# Interface mutations in a minibinder against a hemerythrin-like protein

The binder covers a mostly helical surface on a hemerythrin-like domain-containing protein from Burkholderiales, where small and hydrophobic side chains lie between charged ones. The 64-residue starting design meets this surface with its second and third helices and the loop that joins them.

Target sequence: MTELANKNACELLDADHLAVKHLFVEYARLATPQDPGTAADRKALAGRICAELTVHAQIEEEIFYPALAPALGKDRDLLDEAKAEHDQARQLIARIEGLKEANDEMDALVVSLNQAIDHHVKEERDELFPKARASLDLAALGQQLRKRQSELEGRKA

Starting binder sequence: QSISYDRAYFIEILRRLYERAKSPRLRRLIMLLLQILENSDDEDWSPEDYEYIFEFIAELAENQ

All structures and binding effects are computed with a model, not measured. Each candidate adds mutations to the template, the best design so far, and is compared with it. Mutations always refer to the binder.

## Candidate 1: A21V, R28G, F56I

Binder A21 has no steady target contact, R28 grazes target V111, and F56 rests on target V25, A28 and R29. The candidate is superior by the score and becomes the template.

Contacts at binder positions 21 and 28 are unchanged, and the smaller I56 keeps only target R29. Binder Q35 gains a hydrogen bond to target N114 and packing on D118. Removing bulk may let the helices settle differently, but no single mutation can be credited.

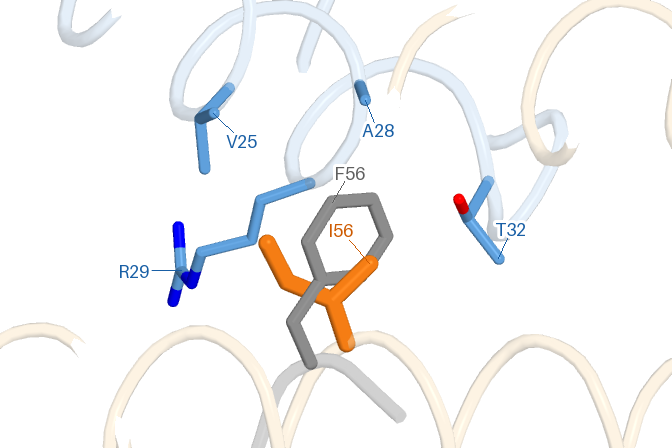
F56I near target V25, A28, R29 and T32, with the old side chain in gray, the new one in orange and target residues in blue. Dashes in these pictures mark polar contacts in a single prediction; the description keeps to bonds found in a majority of the models.

## Candidate 2: N39R, D41E, L60Y

In the binder's loop, N39 hydrogen-bonds to target K21, D118 and R125, partly through its backbone, and D41 forms a salt bridge with R125. Binder L60 lies against target T32. This candidate scores far below the template.

R39 pairs with target D118 but loses the hydrogen-bond network and brings positive charge close to K122. E41 only brushes target R125, while Y60 still packs on T32. One new salt bridge probably cannot replace the close polar fit of asparagine.

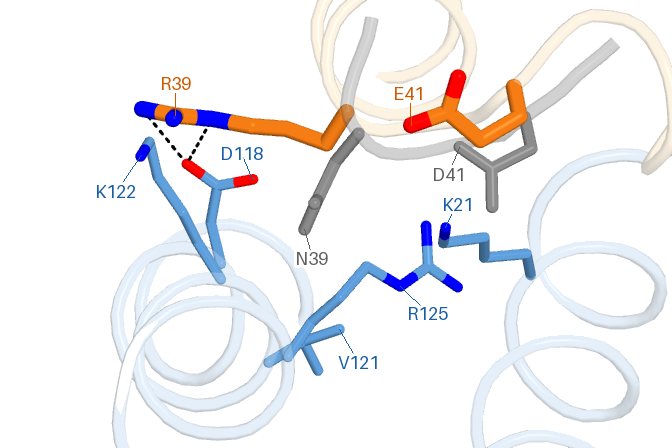
N39R and D41E with target K21, D118, K122 and R125.

## Candidate 3: Q35M, N39G, D49G

Binder Q35 contacts target N114 and D118, N39 holds the loop's hydrogen bonds, and D49 lightly touches target H22. The predicted binding is much weaker.

M35 packs on target Q115 and D118, and G49 loses contact. G39 keeps the backbone bonds to target K21 and R125 but none to D118, suggesting that the asparagine side chain matters. Two new glycines may also loosen the binder.

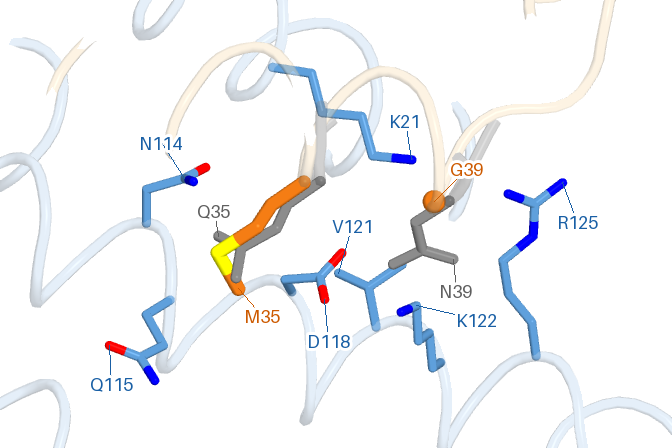
N39G and Q35M with target K21, N114, Q115, D118 and R125.

## Candidate 4: Q35I, D41K, E59K

These mutations replace binder Q35, hydrogen-bonded to target N114; D41, paired with target R125; and E59, packed on target T32 and P33. The score is essentially unchanged, and the template stays.

I35 lies against target Q115 and D118, K41 has no steady contact, and K59 grazes T32. Neither the glutamine's hydrogen bond nor the aspartate's salt bridge appears essential.

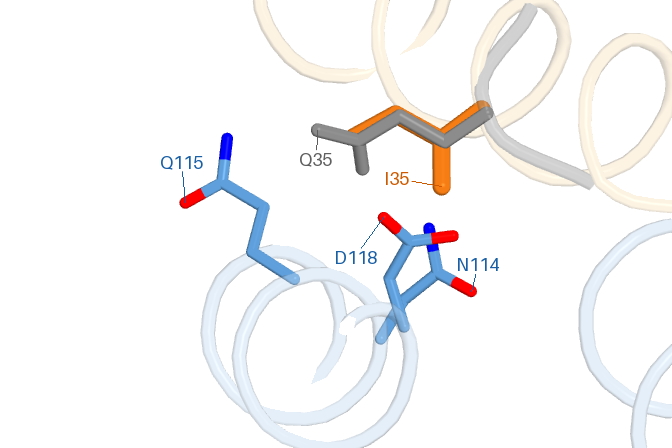
Q35I beside target N114, Q115 and D118.

## Candidate 5: L29F, Y52V, A58Q, L60I

Binder L29 sits on target A28, A31 and T32, and Y52 on target V25 and R29. Binder A58 has no steady contact, and L60 touches target T32. The mutations are predicted to stabilize the complex, and all four enter the template.

F29 keeps the leucine's partners and adds target Y27, D107 and V111, while binder R25 gains salt bridges to D104 and D107. V52 retains only target R29, Q58 makes no contact, and I60 stays on T32. A broad ring bridging two target helices is a plausible source of the gain, although it is not tested alone.

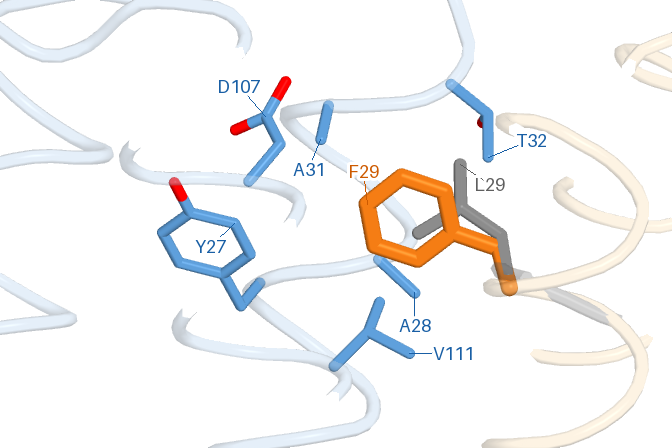
L29F among target Y27, A28, A31, T32, D107 and V111.

## Candidate 6: R25M, L26F, I56V

Binder R25 pairs with target D104 and D107, hydrogen-bonds to the A31 backbone and packs on Q34, but lies near the like-charged R42. Binder L26 touches target T32, and I56 covers target A28 and R29. The result is level with the template.

M25 keeps only target Q34, whereas F26 and V56 preserve the old contacts. The arginine's salt bridges may be worth little, perhaps because they are exposed to solvent or offset by repulsion.

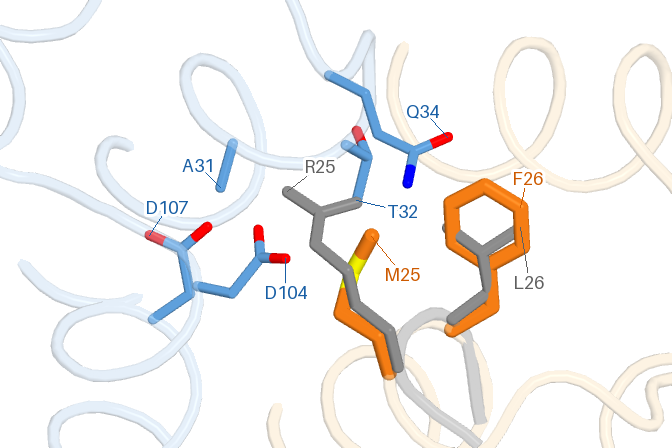
R25M and L26F near target A31, T32, Q34, D104 and D107.

## Candidate 7: N39W, D49Y, I56L

Binder N39 bonds to target K21, D118 and R125, D49 hydrogen-bonds to target H22, and I56 packs on target A28 and R29. The candidate is markedly inferior by the score.

W39 contacts only target R125, Y49 trades its hydrogen bond for packing on H22, and L56 adds T32. Binder F29 slips off target Y27 and T32. The bulky indole probably cannot fit the polar site as asparagine does, though the other mutations may contribute.

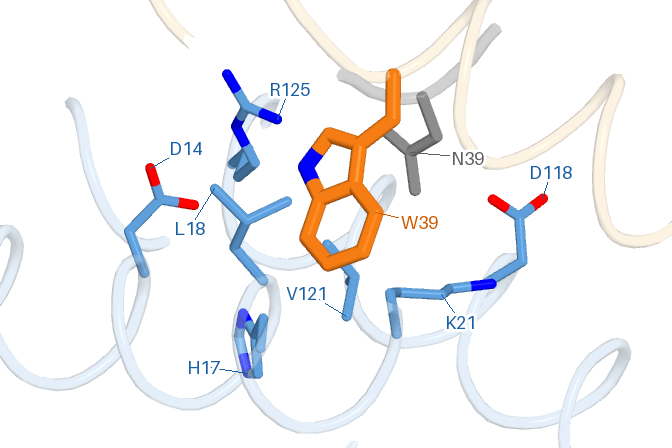
N39W with target K21, D118, V121 and R125.

## Candidate 8: R25S, D44G, I60S

Binder R25 reaches target A31, Q34, D104 and D107, while D44 rests on target L18 and I60 on target T32. A large destabilization of the complex is predicted.

S25 and S60 scarcely reach target Q34 and T32, respectively, and G44 makes a backbone hydrogen bond to H22. Binder D41 loses its salt bridge. Because methionine is tolerated at position 25, lost packing or a more flexible loop seems a likelier cause than lost charge.

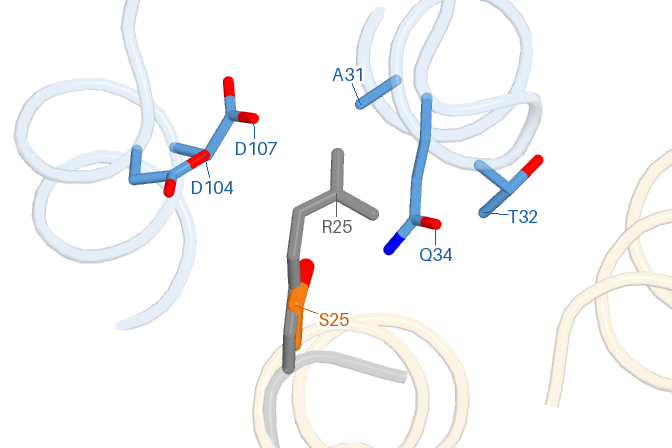
R25S near target A31, T32, Q34, D104 and D107.

## Candidate 9: R25L, F29R, Q35K, I56F

Binder R25 pairs with target D104 and D107, and F29 fills the patch between target Y27, A31 and V111. Binder Q35 bonds to target N114, and I56 lies on target A28 and R29. The model predicts much weaker binding.

The binder shifts on the target. Its new R29 bonds to the target A31 backbone but sits near the positive R42. L25 grazes target D104, K35 moves to V111 and F56 to P33. Replacing the ring with a charge on a largely nonpolar patch probably helps to displace the helix.

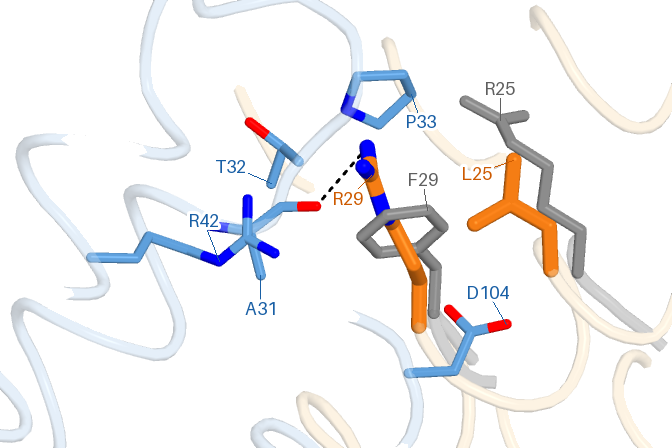
F29R and R25L near target A31, T32, R42 and D104, with the old binder laid onto the new pose.

## Candidate 10: L32F, I36R, N39H

Binder L32 packs on target F24, V111 and N114, and I36 on target K21, F24, V25 and N114. Binder N39 ties the loop to target K21, D118 and R125. The score falls far below that of the template.

F32 keeps its predecessor's contacts and adds target A28. R36 hydrogen-bonds to target N114 but leaves F24 and V25, and H39 keeps a bond to D118 while losing K21 and R125. Both lost hydrophobic packing and a thinner polar network are likely costs.

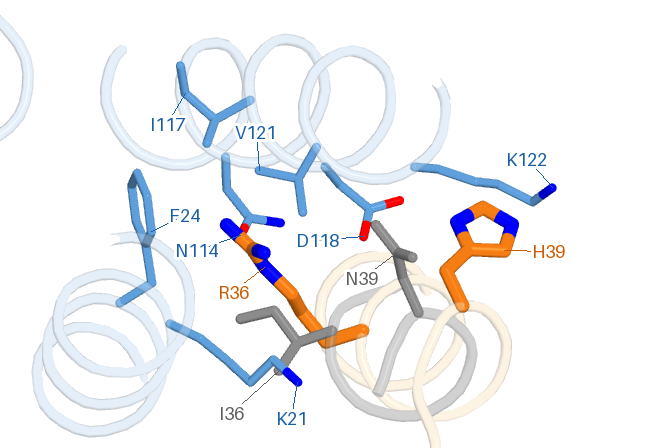
I36R and N39H with target K21, F24, N114, D118 and K122.

## Candidate 11: L33H, W45M, I60M

Binder L33 touches target V25, W45 spans target K21, H22 and V25, and I60 meets target T32. These mutations are predicted to destabilize the complex strongly.

H33 remains on target V25, now as a polar ring against a nonpolar side chain. M45 has no steady contact, and M60 only skims T32. Loss of the tryptophan's broad face is the most visible change, but its share is uncertain.

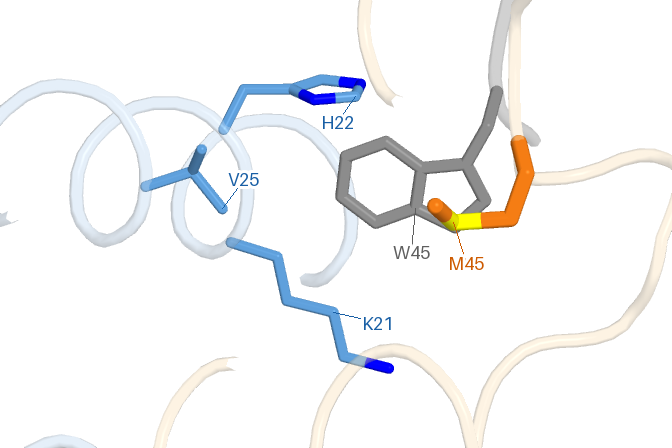
W45M beside target K21, H22 and V25.

## Candidate 12: F29Y, D41R, D49T, E59L

Binder F29 covers the patch around target A28 and V111, and D41 pairs with target R125. Binder D49 bonds to target H22, and E59 rests on target T32 and P33. Predicted binding is about the same, so the template is retained.

Y29 keeps target A28, A31, T32 and V111 but loses Y27 and D107, and R41 makes no steady contact. T49 and L59 preserve the old interactions. An aromatic ring at 29 and a small hydrogen-bonding residue at 49 appear sufficient.

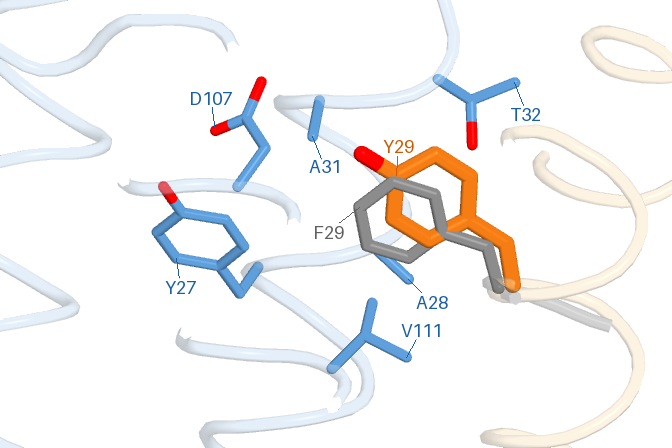
F29Y among target Y27, A28, A31, T32, D107 and V111.

## Candidate 13: R25E, D44E, E55I

Binder R25 and E55 form salt bridges, the first with target D104 and D107 and the second with target R29. Binder D44 packs on target L18. The score shows no clear difference.

E25 places negative charge near target D104, E44 stays on L18, and I55 loses contact. Tolerance of even a charge reversal suggests that these peripheral salt bridges contribute little.

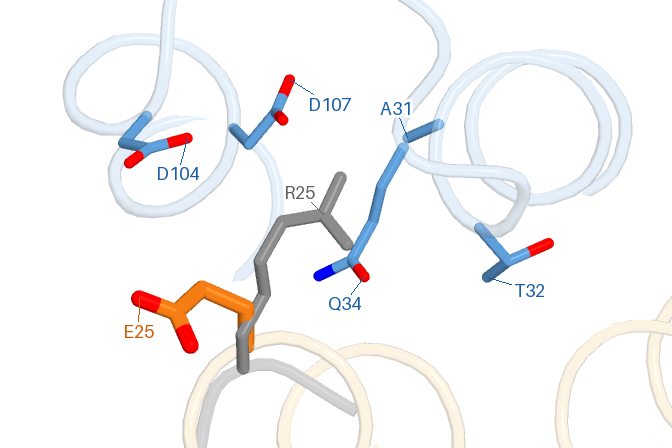
R25E near target A31, Q34, D104 and D107.

## Candidate 14: L32N, Q35L, D44V

Binder L32 lies on target F24, V111 and N114, Q35 bonds to target N114, and D44 touches target L18. The candidate is inferior by the score.

N32 hydrogen-bonds to the target V111 backbone and stays on N114, but it leaves F24, as does binder I36. L35 makes only faint contact, and V44 remains on target L18. Since isoleucine is tolerated at 35, a polar residue at 32 is the likelier cost.

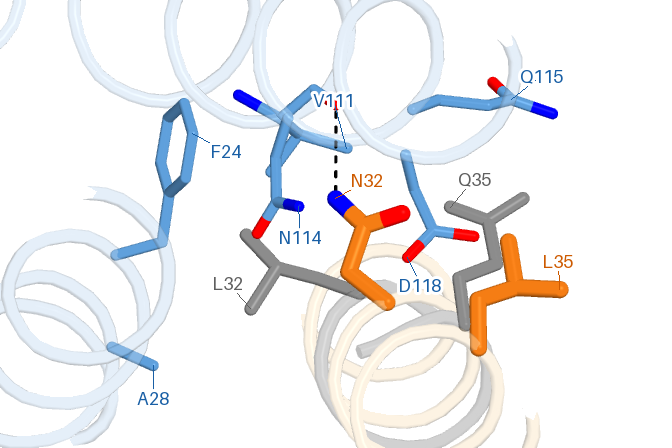
L32N and Q35L with target F24, V111, N114, Q115 and D118.

## Candidate 15: V52K, F54Y, E55R, E59K

On the binder's third helix, V52 and E55 contact target R29, F54 has no steady partner, and E59 touches target T32 and P33. The candidate scores on a par with the template.

K52 packs on target V25 and R29 and forms a salt bridge with E26. Y54 and R55 make no steady contact, and K59 keeps target P33. Either the gains and losses cancel or charge matters little along this edge.

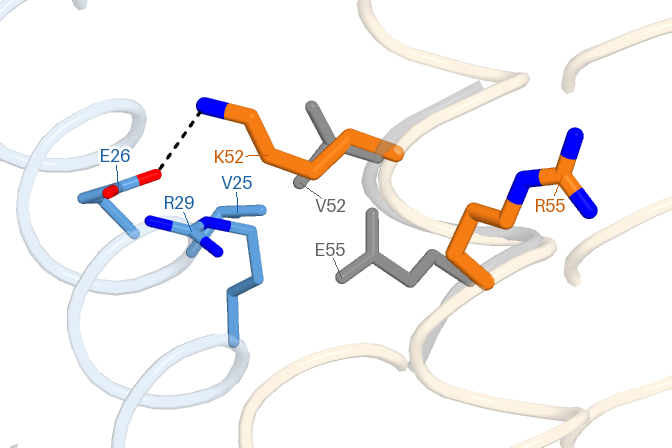
V52K and E55R near target V25, E26 and R29.

## Candidate 16: R25T, I53W, I56D

Binder R25 reaches target A31, Q34, D104 and D107, I53 just touches target V25, and I56 packs on target A28 and R29. The complex is predicted to be far less stable.

T25 grazes target Q34, and W53 packs on V25 and R29. D56 gains a salt bridge with target R29 but gives up the packing, and binder D49 loses its bond to H22. Desolvating an aspartate at a nonpolar position may be costly, as may crowding by the tryptophan.

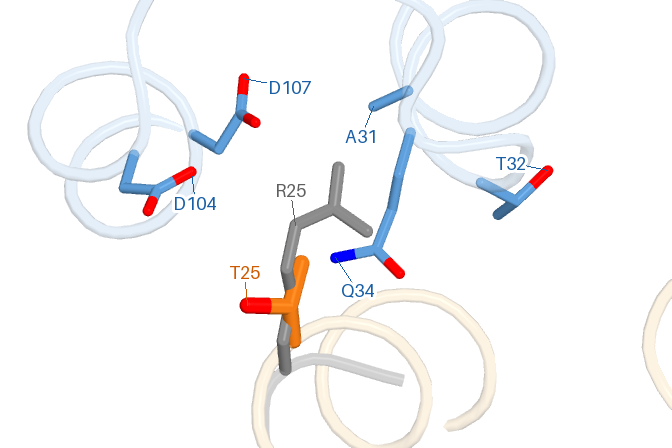
R25T near target A31, Q34, D104 and D107.

## Candidate 17: G28N, Q35R, E59Q

Binder G28 brushes target V111, Q35 contacts target N114 and D118, and E59 lies on target T32 and P33. Predicted affinity hardly moves.

N28 packs on target V111, R35 keeps the N114 hydrogen bond and adds Q115, and Q59 bonds to T32. These additions may be offset elsewhere, since binder I36 leaves target N114.

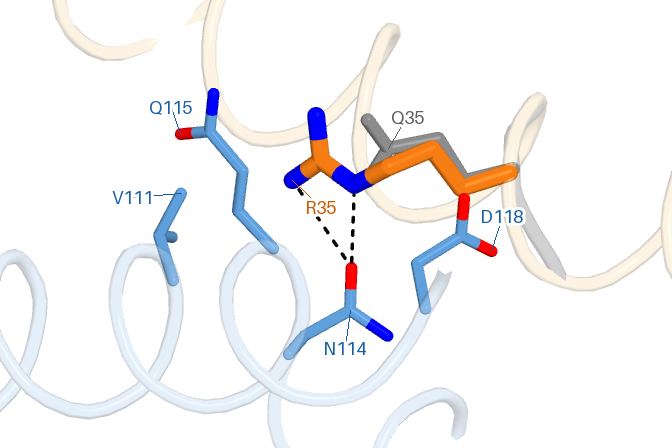
Q35R with target V111, N114, Q115 and D118.

## Candidate 18: R25M, Q35E, E55D

Binder R25 pairs with target D104 and D107, Q35 bonds to target N114, and E55 pairs with target R29. The score again matches the template closely, and the mutations are not carried forward.

M25 packs on target D107 and A108, and D55 loses contact. E35 retains the bond to target N114 despite lying near the like-charged D118. All three positions seem indifferent to the exact charge pairing.

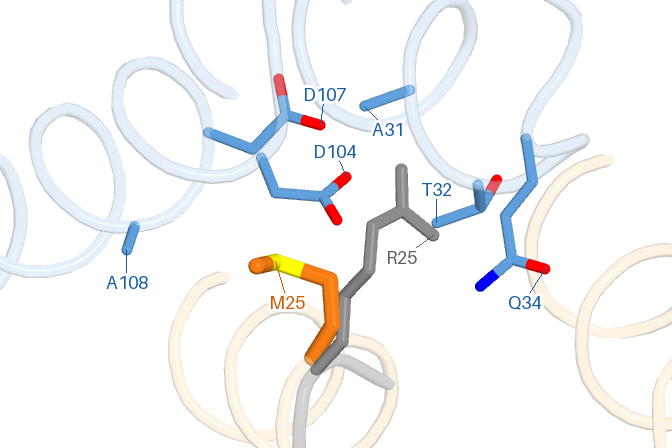
R25M near target Q34, D104, D107 and A108.

## Final design and requirements of the target

The best design is candidate 5, which carries A21V, R28G, L29F, Y52V, F56I, A58Q and L60I. It scores above the starting design, and its interface is predicted with confidence.

Final binder sequence: QSISYDRAYFIEILRRLYERVKSPRLRGFIMLLLQILENSDDEDWSPEDYEVIFEIIQEIAENQ

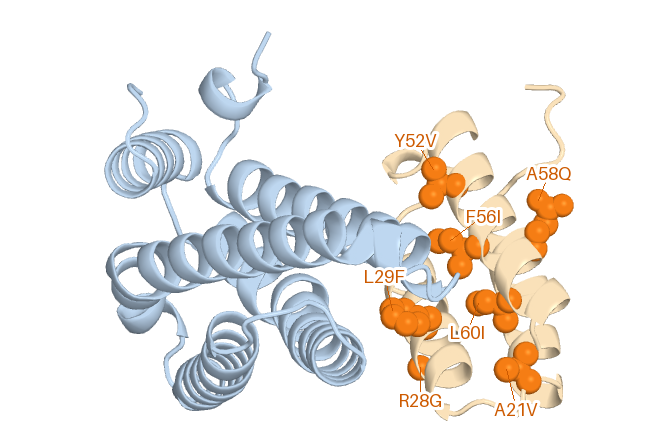
The final complex, with the target in pale blue, the binder in pale orange and side chains that differ from the start as orange spheres.

Because every candidate combines mutations, the preferences at individual positions are inferences. The predictions favor a hydrophobic face on the binder's second helix: an aromatic ring at 29 over target A28, A31 and V111, and nonpolar residues at 32, 33 and 36 over target F24 and V25.

In the binder's loop they favor asparagine at 39, bonded to target K21, D118 and R125, and tryptophan at 45 across target K21, H22 and V25. On the third helix they favor aspartate or threonine at 49 for target H22, isoleucine or valine at 56 against target A28 and R29, and isoleucine or leucine at 60 on target T32.

Binder positions 25, 35, 41, 55 and 59 accept varied charges, with no predicted gain from doing so. The changes to avoid are those that accompany predicted losses: replacing N39 or W45, or putting polar or charged residues on the hydrophobic face or at 56, even when they make a new hydrogen bond or salt bridge.